User: The target is an ASCH domain-containing protein from Ruthenibacterium lactatiformans: MILPTLTIMQPYASLLANGKKRFETRYRRTSKRGLVAIHAGRGQYAPPTDEAQEKYFELIRQSKELTGISFPCLPRGYIVGVAQLVACEYIIDANEERAILTDKRNPESGVMEIRGEELQFGDFRKGRYAWIFENFFAAPEPIAALGKQGWWKTEVPDGWGK

The starting design is a 67-residue minibinder: MTKEEFEERLLRKIRKALKQAKEEGSEDDPEDIAYDTISNNVAHFFSLDFLSKEFKKKKKEIIKEFK

Predicted starting complex, target first:
């Protein structure tokens, strides 16, 4: 089956594919919904600030515990899984302990609060969007693919995501 | 790597991503492609305000080429 596909940096791609990470944070919203292929990008970029670097190093030290694979051995240039994209919410407030999300198009529907370990798996600063995933399926065998930006398409085995 | 060199490299990646998206008939807005490129090259860049005014100007010019 051909799926919409999203490129994500490691270790975030593997964390999303195994369901430890449920929220992908971005500077832009998306109207995409449904089953999505998760692609692990090839690049390894140094964080641009000391604070970003500290948060990233803390996460990569935990890669084997969180994913079963040490950070240097994580797949890159591969489809690592599929998950269901179910919502896109706006981050209206955040601190070290929690982020508060709302549906920007329907704020009367209430708010969602994110706490704990999830905050280590992304940048939840106010003004960004959280893309919410469910029904995670880690690829039994990752599929080699060259990464692209935005929504692109790739073919995955028909049984993935069941 | 200097801040200027980093910003020039990021602009090149944005332009490449926009060319590729156009060639493949992407339905994404070019501005969204540029933001996704930034996210995947500086995923924990703490603030977009850290990027220079010159970078922001050049980014807008590149995006306009693909609208």
């Amino acid at each position: 089956m051909i799926l919409p596909t999203l490129t994500i940096m490691q270790p975030y791609a593997s964390l999303l594919a195994n369901g430890k990470k449920r929220f992908e944070t971005r500077y832009r919203r998306t109207s995409k919904r449904g089953l999505v292929a998760i692609h692990a990008g090839r690049g390894q970029y140094a964080p641009p600030t000391d604070e970003a670097q500290e948060k990233y190093f803390e996460l990569i030290r935990q890669s084997k515990e969180l994913t079963g694979i040490s950070f240097p051995c994580l797949p890159r240039g591969y489809i690592v899984g599929v998950a269901q994209l179910v919502a896109c919410e706006y981050i209206i407030d955040a601190n070290e302990e929690r982020a508060i999300l709302t549906d920007k198009r329907n704020p009367e529907s209430g708010v969602m609060e994110i706490r704990g370990e999830e905050l280590q798996f992304g940048d939840f600063r106010k003004g960004r969007y959280a893309w919410i995933f469910e029904n995670f399926f880690a690829a039994p065998e990752p599929i080699a693919a060259l990464g692209k930006q935005g929504w692109w398409k790739t073919e995955v085995p028909d049984g993935w995501g069941k | 790597m200097t801040k200027e060199e980093f910003e020039e490299r990021l602009l090149r990646k944005i332009r490449k991503a926009l060319k590729q998206a156009k060639e493949e008939g992407s339905e994404d807005d070019p501005e969204d492609i540029a933001y996704d490129t930034i996210s995947n090259n500086v995923a924990h860049f703490f603030s977009l305000d850290f990027l220079s005014k010159e970078f922001k100007k050049k980014k807008k010019e590149i995006i306009k080429e693909f609208k």

Where do they meet?

Reply: The binder's second helix lies against the target's Arg26, Tyr27, Arg28 and Gln149. Its first helix reaches target Lys148, and the loop after the second approaches target Tyr12, Thr49 and Arg125. All structures and binding effects here are computed estimates, untested by experiment.

User: Round one puts arginine in place of binder Glu24, threonine in place of Ile38 and tyrosine in place of Ala43. Glu24 forms a salt bridge with target Lys148, Ile38 grazes target Tyr27, and Ala43 has no lasting partner. Would these tighten or loosen the predicted grip?

Reply: Loosen it greatly, by prediction, with no reliable placement for the binder. Arginine facing lysine may repel, though any of the substitutions could contribute. The start remains the incumbent.

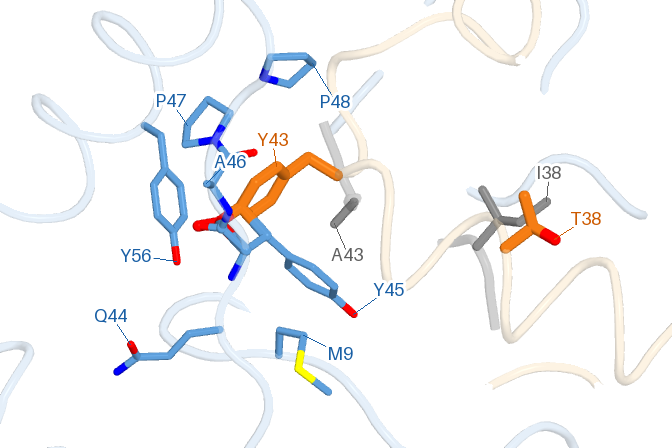
Tyrosine in place of Ala43 and threonine in place of Ile38 near target Met9, Tyr45 and Pro47, with old side chains gray, new ones orange and target residues blue. Throughout, dashed lines are the polar contacts of just the one model drawn; the text follows the consensus of the predictions, so the two can differ.

User: Does modelled binding improve with glutamate in place of Arg12, which has no stable contact, and aspartate in place of Gln20, which brushes target Gly147 and Lys148?

Reply: No, predicted binding is far worse. Neither acid finds a partner, and contacts with target Gln149, Arg28 and Arg125 disappear elsewhere. The local contacts don't explain so large a drop.

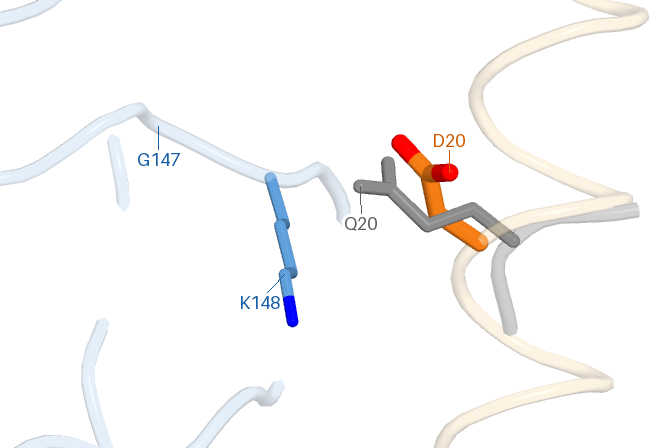
Aspartate in place of Gln20, with target Gly147 and Lys148.

User: Next come proline in place of Asp36, leucine in place of Phe45 and glutamate in place of Ser47. Asp36 bridges to target Arg26 and Arg28. Phe45's backbone hydrogen-bonds to target Arg125, which Ser47 skims. Would these be expected to strengthen the grip?

Reply: No, the modelled grip weakens sharply, leaving no trustworthy pose. Proline removes the charge that pairs with those arginines and tends to break helices, making it the likeliest cause.

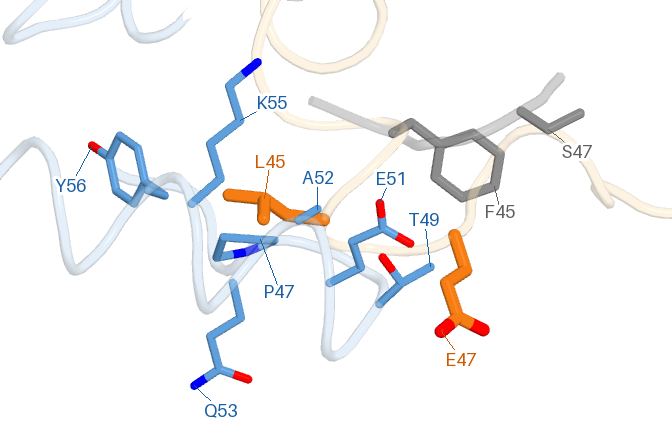
Leucine in place of Phe45 and glutamate in place of Ser47, overlaid on the earlier pose near target Thr49, Ala52 and Tyr56.

User: What about aspartate in place of Gln20, arginine in place of Asp36 and aspartate in place of Asn41, which lightly touches target Tyr45? Tighter or looser?

Reply: Much looser, the prediction says, and the binder's position is uncertain. Arginine at 36 would bring positive charge to the target's arginine pair, probably causing repulsion.

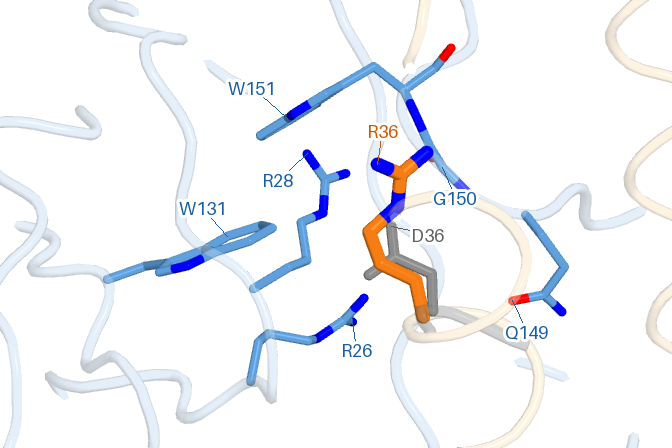
Arginine in place of Asp36, overlaid on the earlier pose beside target Arg26 and Arg28.

User: Take alanine in place of Val42, which has no steady partner, and arginine in place of His44, which hydrogen-bonds to target Tyr12 and meets Gly122 and Asp123. Is the design predicted to bind better?

Reply: Yes, predicted binding goes up, and this becomes the incumbent. Arg44 forms a salt bridge with the target's Glu24 and a hydrogen bond with its Tyr45, despite nearby positive Lys21 and Arg26. Ala42 grazes that tyrosine, and binder Phe50 gains target Pro48. The new polar contacts may help, or the smaller alanine may let the loop settle.

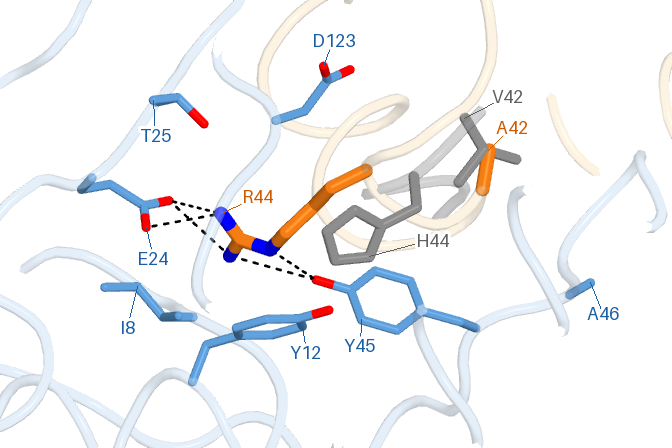
Arginine in place of His44 and alanine in place of Val42, with target Tyr12, Glu24 and Tyr45.

User: Now phenylalanine in place of Lys3, asparagine in place of Asp32 and isoleucine in place of Phe46. Lys3 has no regular contact, and Asp32 pairs with target Arg28. Phe46 rests on target Pro48, its backbone bonding to Tyr27 and Arg125. Would the computed grip strengthen?

Reply: No, it is expected to weaken. Ile46 keeps those contacts, and Phe3 reaches target Pro48 while Phe50 loses it. Neutral Asn32 still touches target Arg28 but cannot form the salt bridge, a plausible cost.

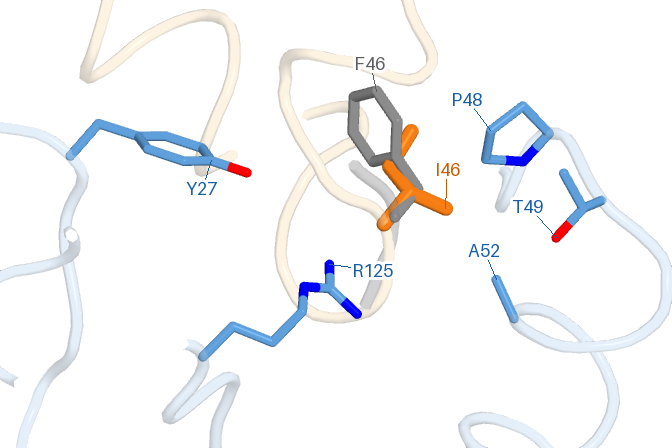
Isoleucine in place of Phe46, with target Tyr27, Pro48 and Arg125.

User: Suppose isoleucine in place of Phe46 comes with asparagine in place of Ser39 and glycine in place of Arg44. Ser39 now only skims target Arg26, Tyr27 and Tyr45, while Arg44 holds its salt bridge. Tighter or looser?

Reply: Tighter in the model, and all three carry forward. Asn39 lies against target Arg26 and Tyr27 and hydrogen-bonds to Arg128. Ile46 keeps target Tyr27 and Pro48, while the backbone bond to Arg125 shifts to binder Phe45. Gly44 makes only faint contact, so the arginine's salt bridge appears dispensable. Glycine may ease the turn and relieve charge repulsion, but the credit can't be divided.

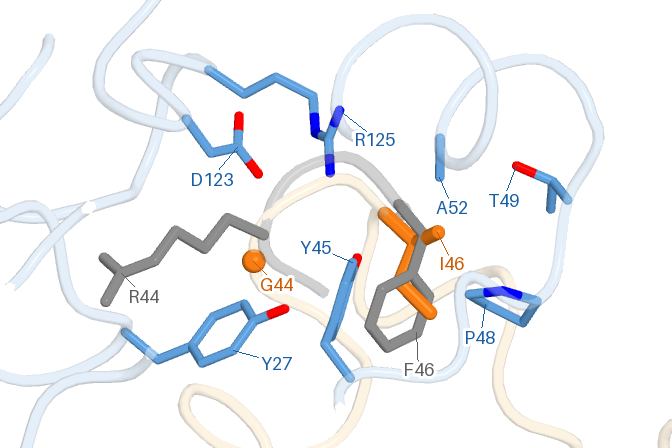
Glycine in place of Arg44 and isoleucine in place of Phe46, with target Tyr27, Pro48 and Asp123.

User: Does computed binding improve with glycine in place of Ala42 and tyrosine in place of Phe50? Ala42 brushes target Tyr45 and Pro48, and Phe50 covers Pro48 and Thr49.

Reply: No, predicted binding stays about the same, so the incumbent stands. Tyr50 covers the same residues and Gly42 remains peripheral. Either aromatic ring seems to suit that patch.

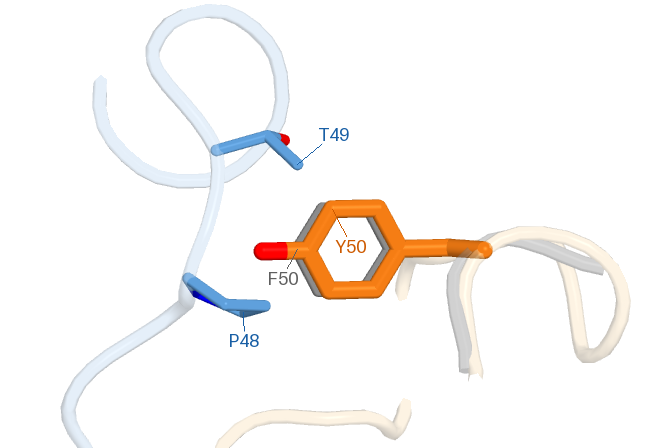
Tyrosine in place of Phe50, with target Pro48 and Thr49.

User: Would asparagine in place of Asp32, the partner of target Arg28, and methionine in place of Leu48, which leans on target Tyr27, strengthen the predicted grip?

Reply: No, the computed grip weakens. Met48 keeps the tyrosine contact, but Asn32 again gives up the salt bridge, which adds to the suspicion that this charge matters.

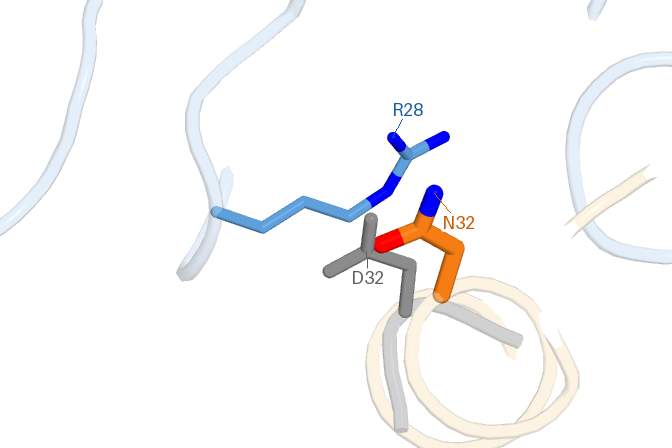
Asparagine in place of Asp32, beside target Arg28.

User: Consider serine in place of Phe6, now against target Pro48, and aspartate in place of Asn40, which hydrogen-bonds to target Gln149 and the backbone of Thr7. Tighten or loosen?

Reply: Loosen considerably, with no dependable pose predicted. Aspartate cannot donate hydrogen bonds as asparagine's amide does, and serine gives up a large hydrophobic surface. Either could be responsible.

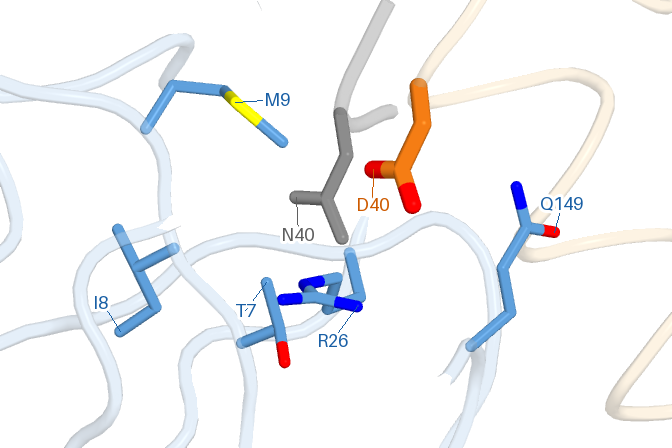
Aspartate in place of Asn40, with target Thr7, Met9 and Gln149.

User: This round has tyrosine in place of Gln20, tryptophan in place of Asn41 and lysine in place of Ile46. Gln20 now rests on target Lys148, Asn41 grazes target Tyr45 and Gln149, and Ile46 holds target Tyr27 and Pro48. Does modelled binding improve?

Reply: No, it is predicted to bind worse. Trp41 reaches target Met9 and Gly43, but Tyr20 finds no partner. Lys46 trades its predecessor's contacts for target Arg125, probably a poor exchange of hydrophobic packing for a like-charged neighbour.

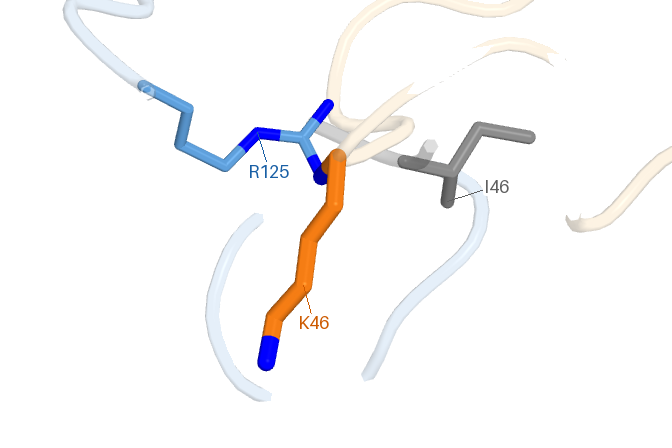
Lysine in place of Ile46 near target Arg125, with the old binder overlaid on the new pose.

User: Would serine in place of Asp36 and aspartate in place of Phe50 be expected to strengthen the grip? Asp36 holds the target's arginine pair and bonds to its Gly150 backbone, and Phe50 covers target Pro48 and Thr49.

Reply: No, the modelled grip is far weaker. Ser36 hydrogen-bonds to target Gln149 and Gly150, and Asp50 pairs with target Arg125. These apparently cannot replace the lost salt bridges and aromatic packing.

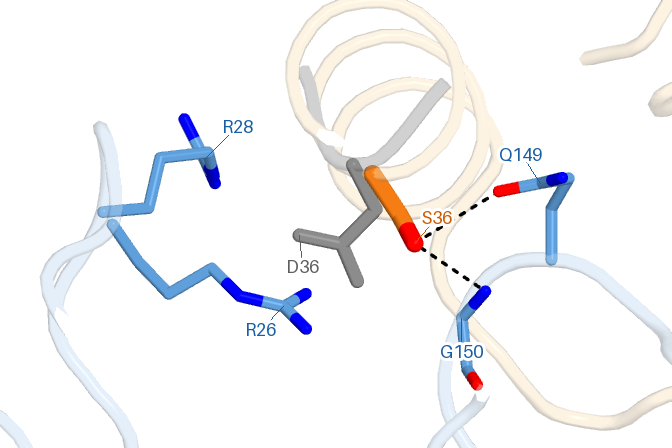
Serine in place of Asp36, with target Arg26, Arg28, Gln149 and Gly150.

User: How about glutamine in place of binder Glu24, which pairs with target Lys148, and leucine in place of Asp36, at the arginine pair? Tighter or looser?

Reply: Far looser by prediction, without a credible bound arrangement. Both substitutions remove negative charge facing positive target residues, the likely problem.

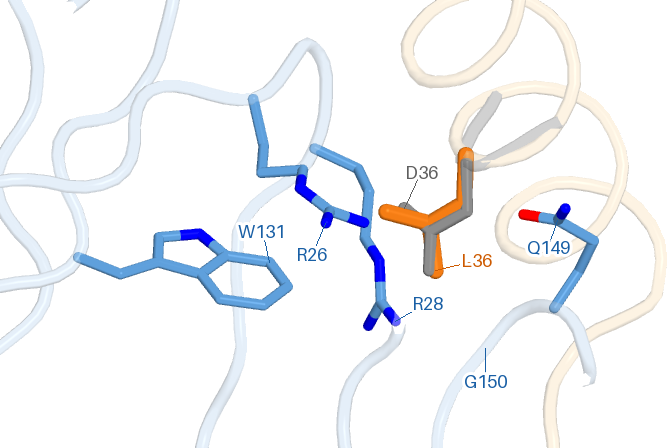
Leucine in place of Asp36, overlaid on the earlier pose near target Arg26, Arg28 and Trp131.

User: Is the design predicted to bind better with alanine in place of Asp36, arginine in place of Asn39 and tyrosine in place of Phe50? The old residues touch the target's arginine pair, Arg128 and Pro48, respectively.

Reply: No, expected binding falls steeply and no convincing pose emerges. Tyr50 is tolerated in round eight, so suspicion falls on removing an acid and adding a positive charge among the target's arginines.

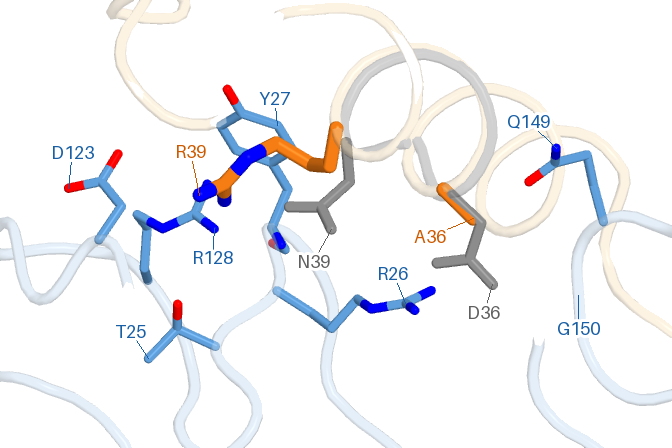
Arginine in place of Asn39 and alanine in place of Asp36, overlaid on the earlier pose near target Arg26 and Arg128.

User: Try leucine in place of Ala43 and leucine in place of Phe45. Ala43 just reaches target Tyr45, while Phe45 now contacts target Tyr12, Ala52, Lys55, Tyr56 and Gly122. Would the modelled grip strengthen?

Reply: Yes, it strengthens in the prediction, giving a new incumbent. Leu43 nestles against target Met9, Pro47 and Tyr56. Leu45 keeps target Ala52, Tyr56 and the backbone bond to Arg125. Together they seem to fill this hydrophobic patch better, which also suggests Leu45 is not the main trouble in round three.

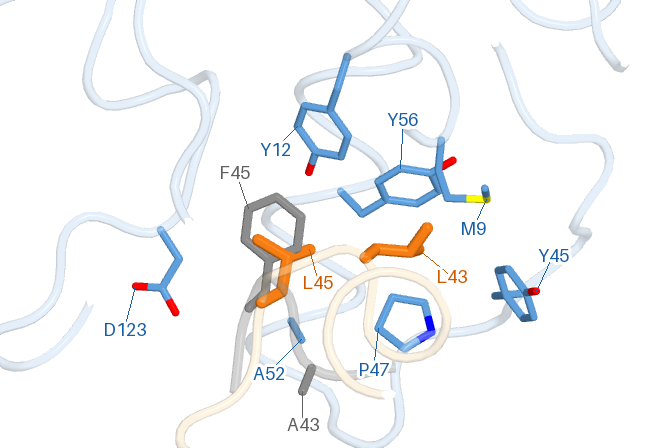
Leucines in place of Phe45 and Ala43, with target Met9, Pro47, Ala52 and Tyr56.

User: Then phenylalanine in place of Lys3, asparagine in place of Asp32 and glycine in place of Ser47. Lys3 is unengaged, Asp32 pairs with target Arg28, and Ser47 now lies against target Arg125. Tighten or loosen?

Reply: Loosen markedly, according to the model. Asn32 loses the salt bridge and Gly47 scarcely reaches the target. Phe3 meets target Pro48 as binder Phe50 loses Pro48 and Leu43 loses Pro47, so it may be displacing the loop.

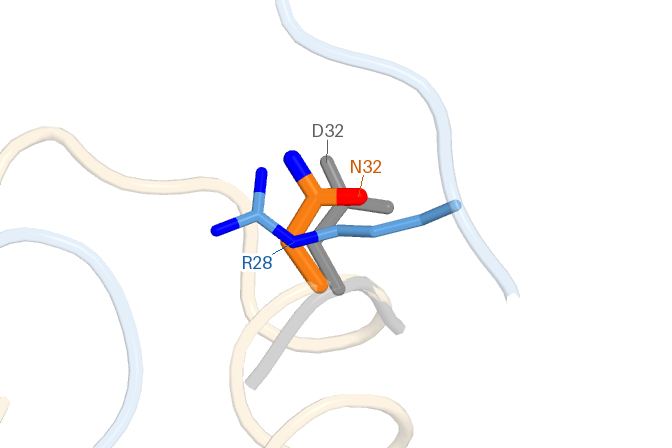
Asparagine in place of Asp32, next to target Arg28.

User: Which design is best overall?

Reply: The one from round fifteen: MTKEEFEERLLRKIRKALKQAKEEGSEDDPEDIAYDTINNNALGLISLDFLSKEFKKKKKEIIKEFK

It carries Asn39, Ala42, Leu43, Gly44, Leu45 and Ile46. Its modelled interface is confident, and its predicted binding is far better than the start's.

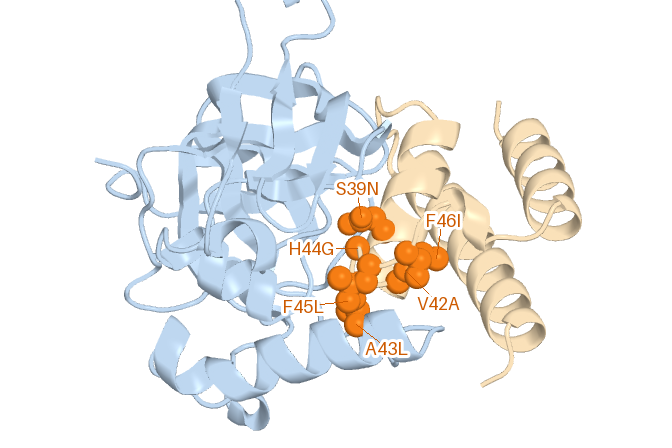
The whole final complex, with the target pale blue, the binder pale orange and side chains that differ from the start as orange spheres.

User: What does this target want from a binder?

Reply: The predictions favor acids facing its positive residues: binder Asp36 at Arg26 and Arg28, Asp32 at Arg28, and Glu24 at Lys148. Every variant replacing one fares worse, though none changes it alone. Neutral amides suit binder positions 39 and 40, hydrogen-bonding to target Arg128, Thr7 and Gln149.

In the binder's loop, the predictions favor leucines at 43 and 45 against the target's Met9, Pro47, Ala52 and Tyr56, with glycine between them. Hydrophobic side chains at 46 and 48 and an aromatic ring at 50 cover the target's Tyr27, Pro48 and Thr49. The predictions discourage positive charge at 36, 39 or 46 and swapping those hydrophobic groups for charged ones, even when a new salt bridge results.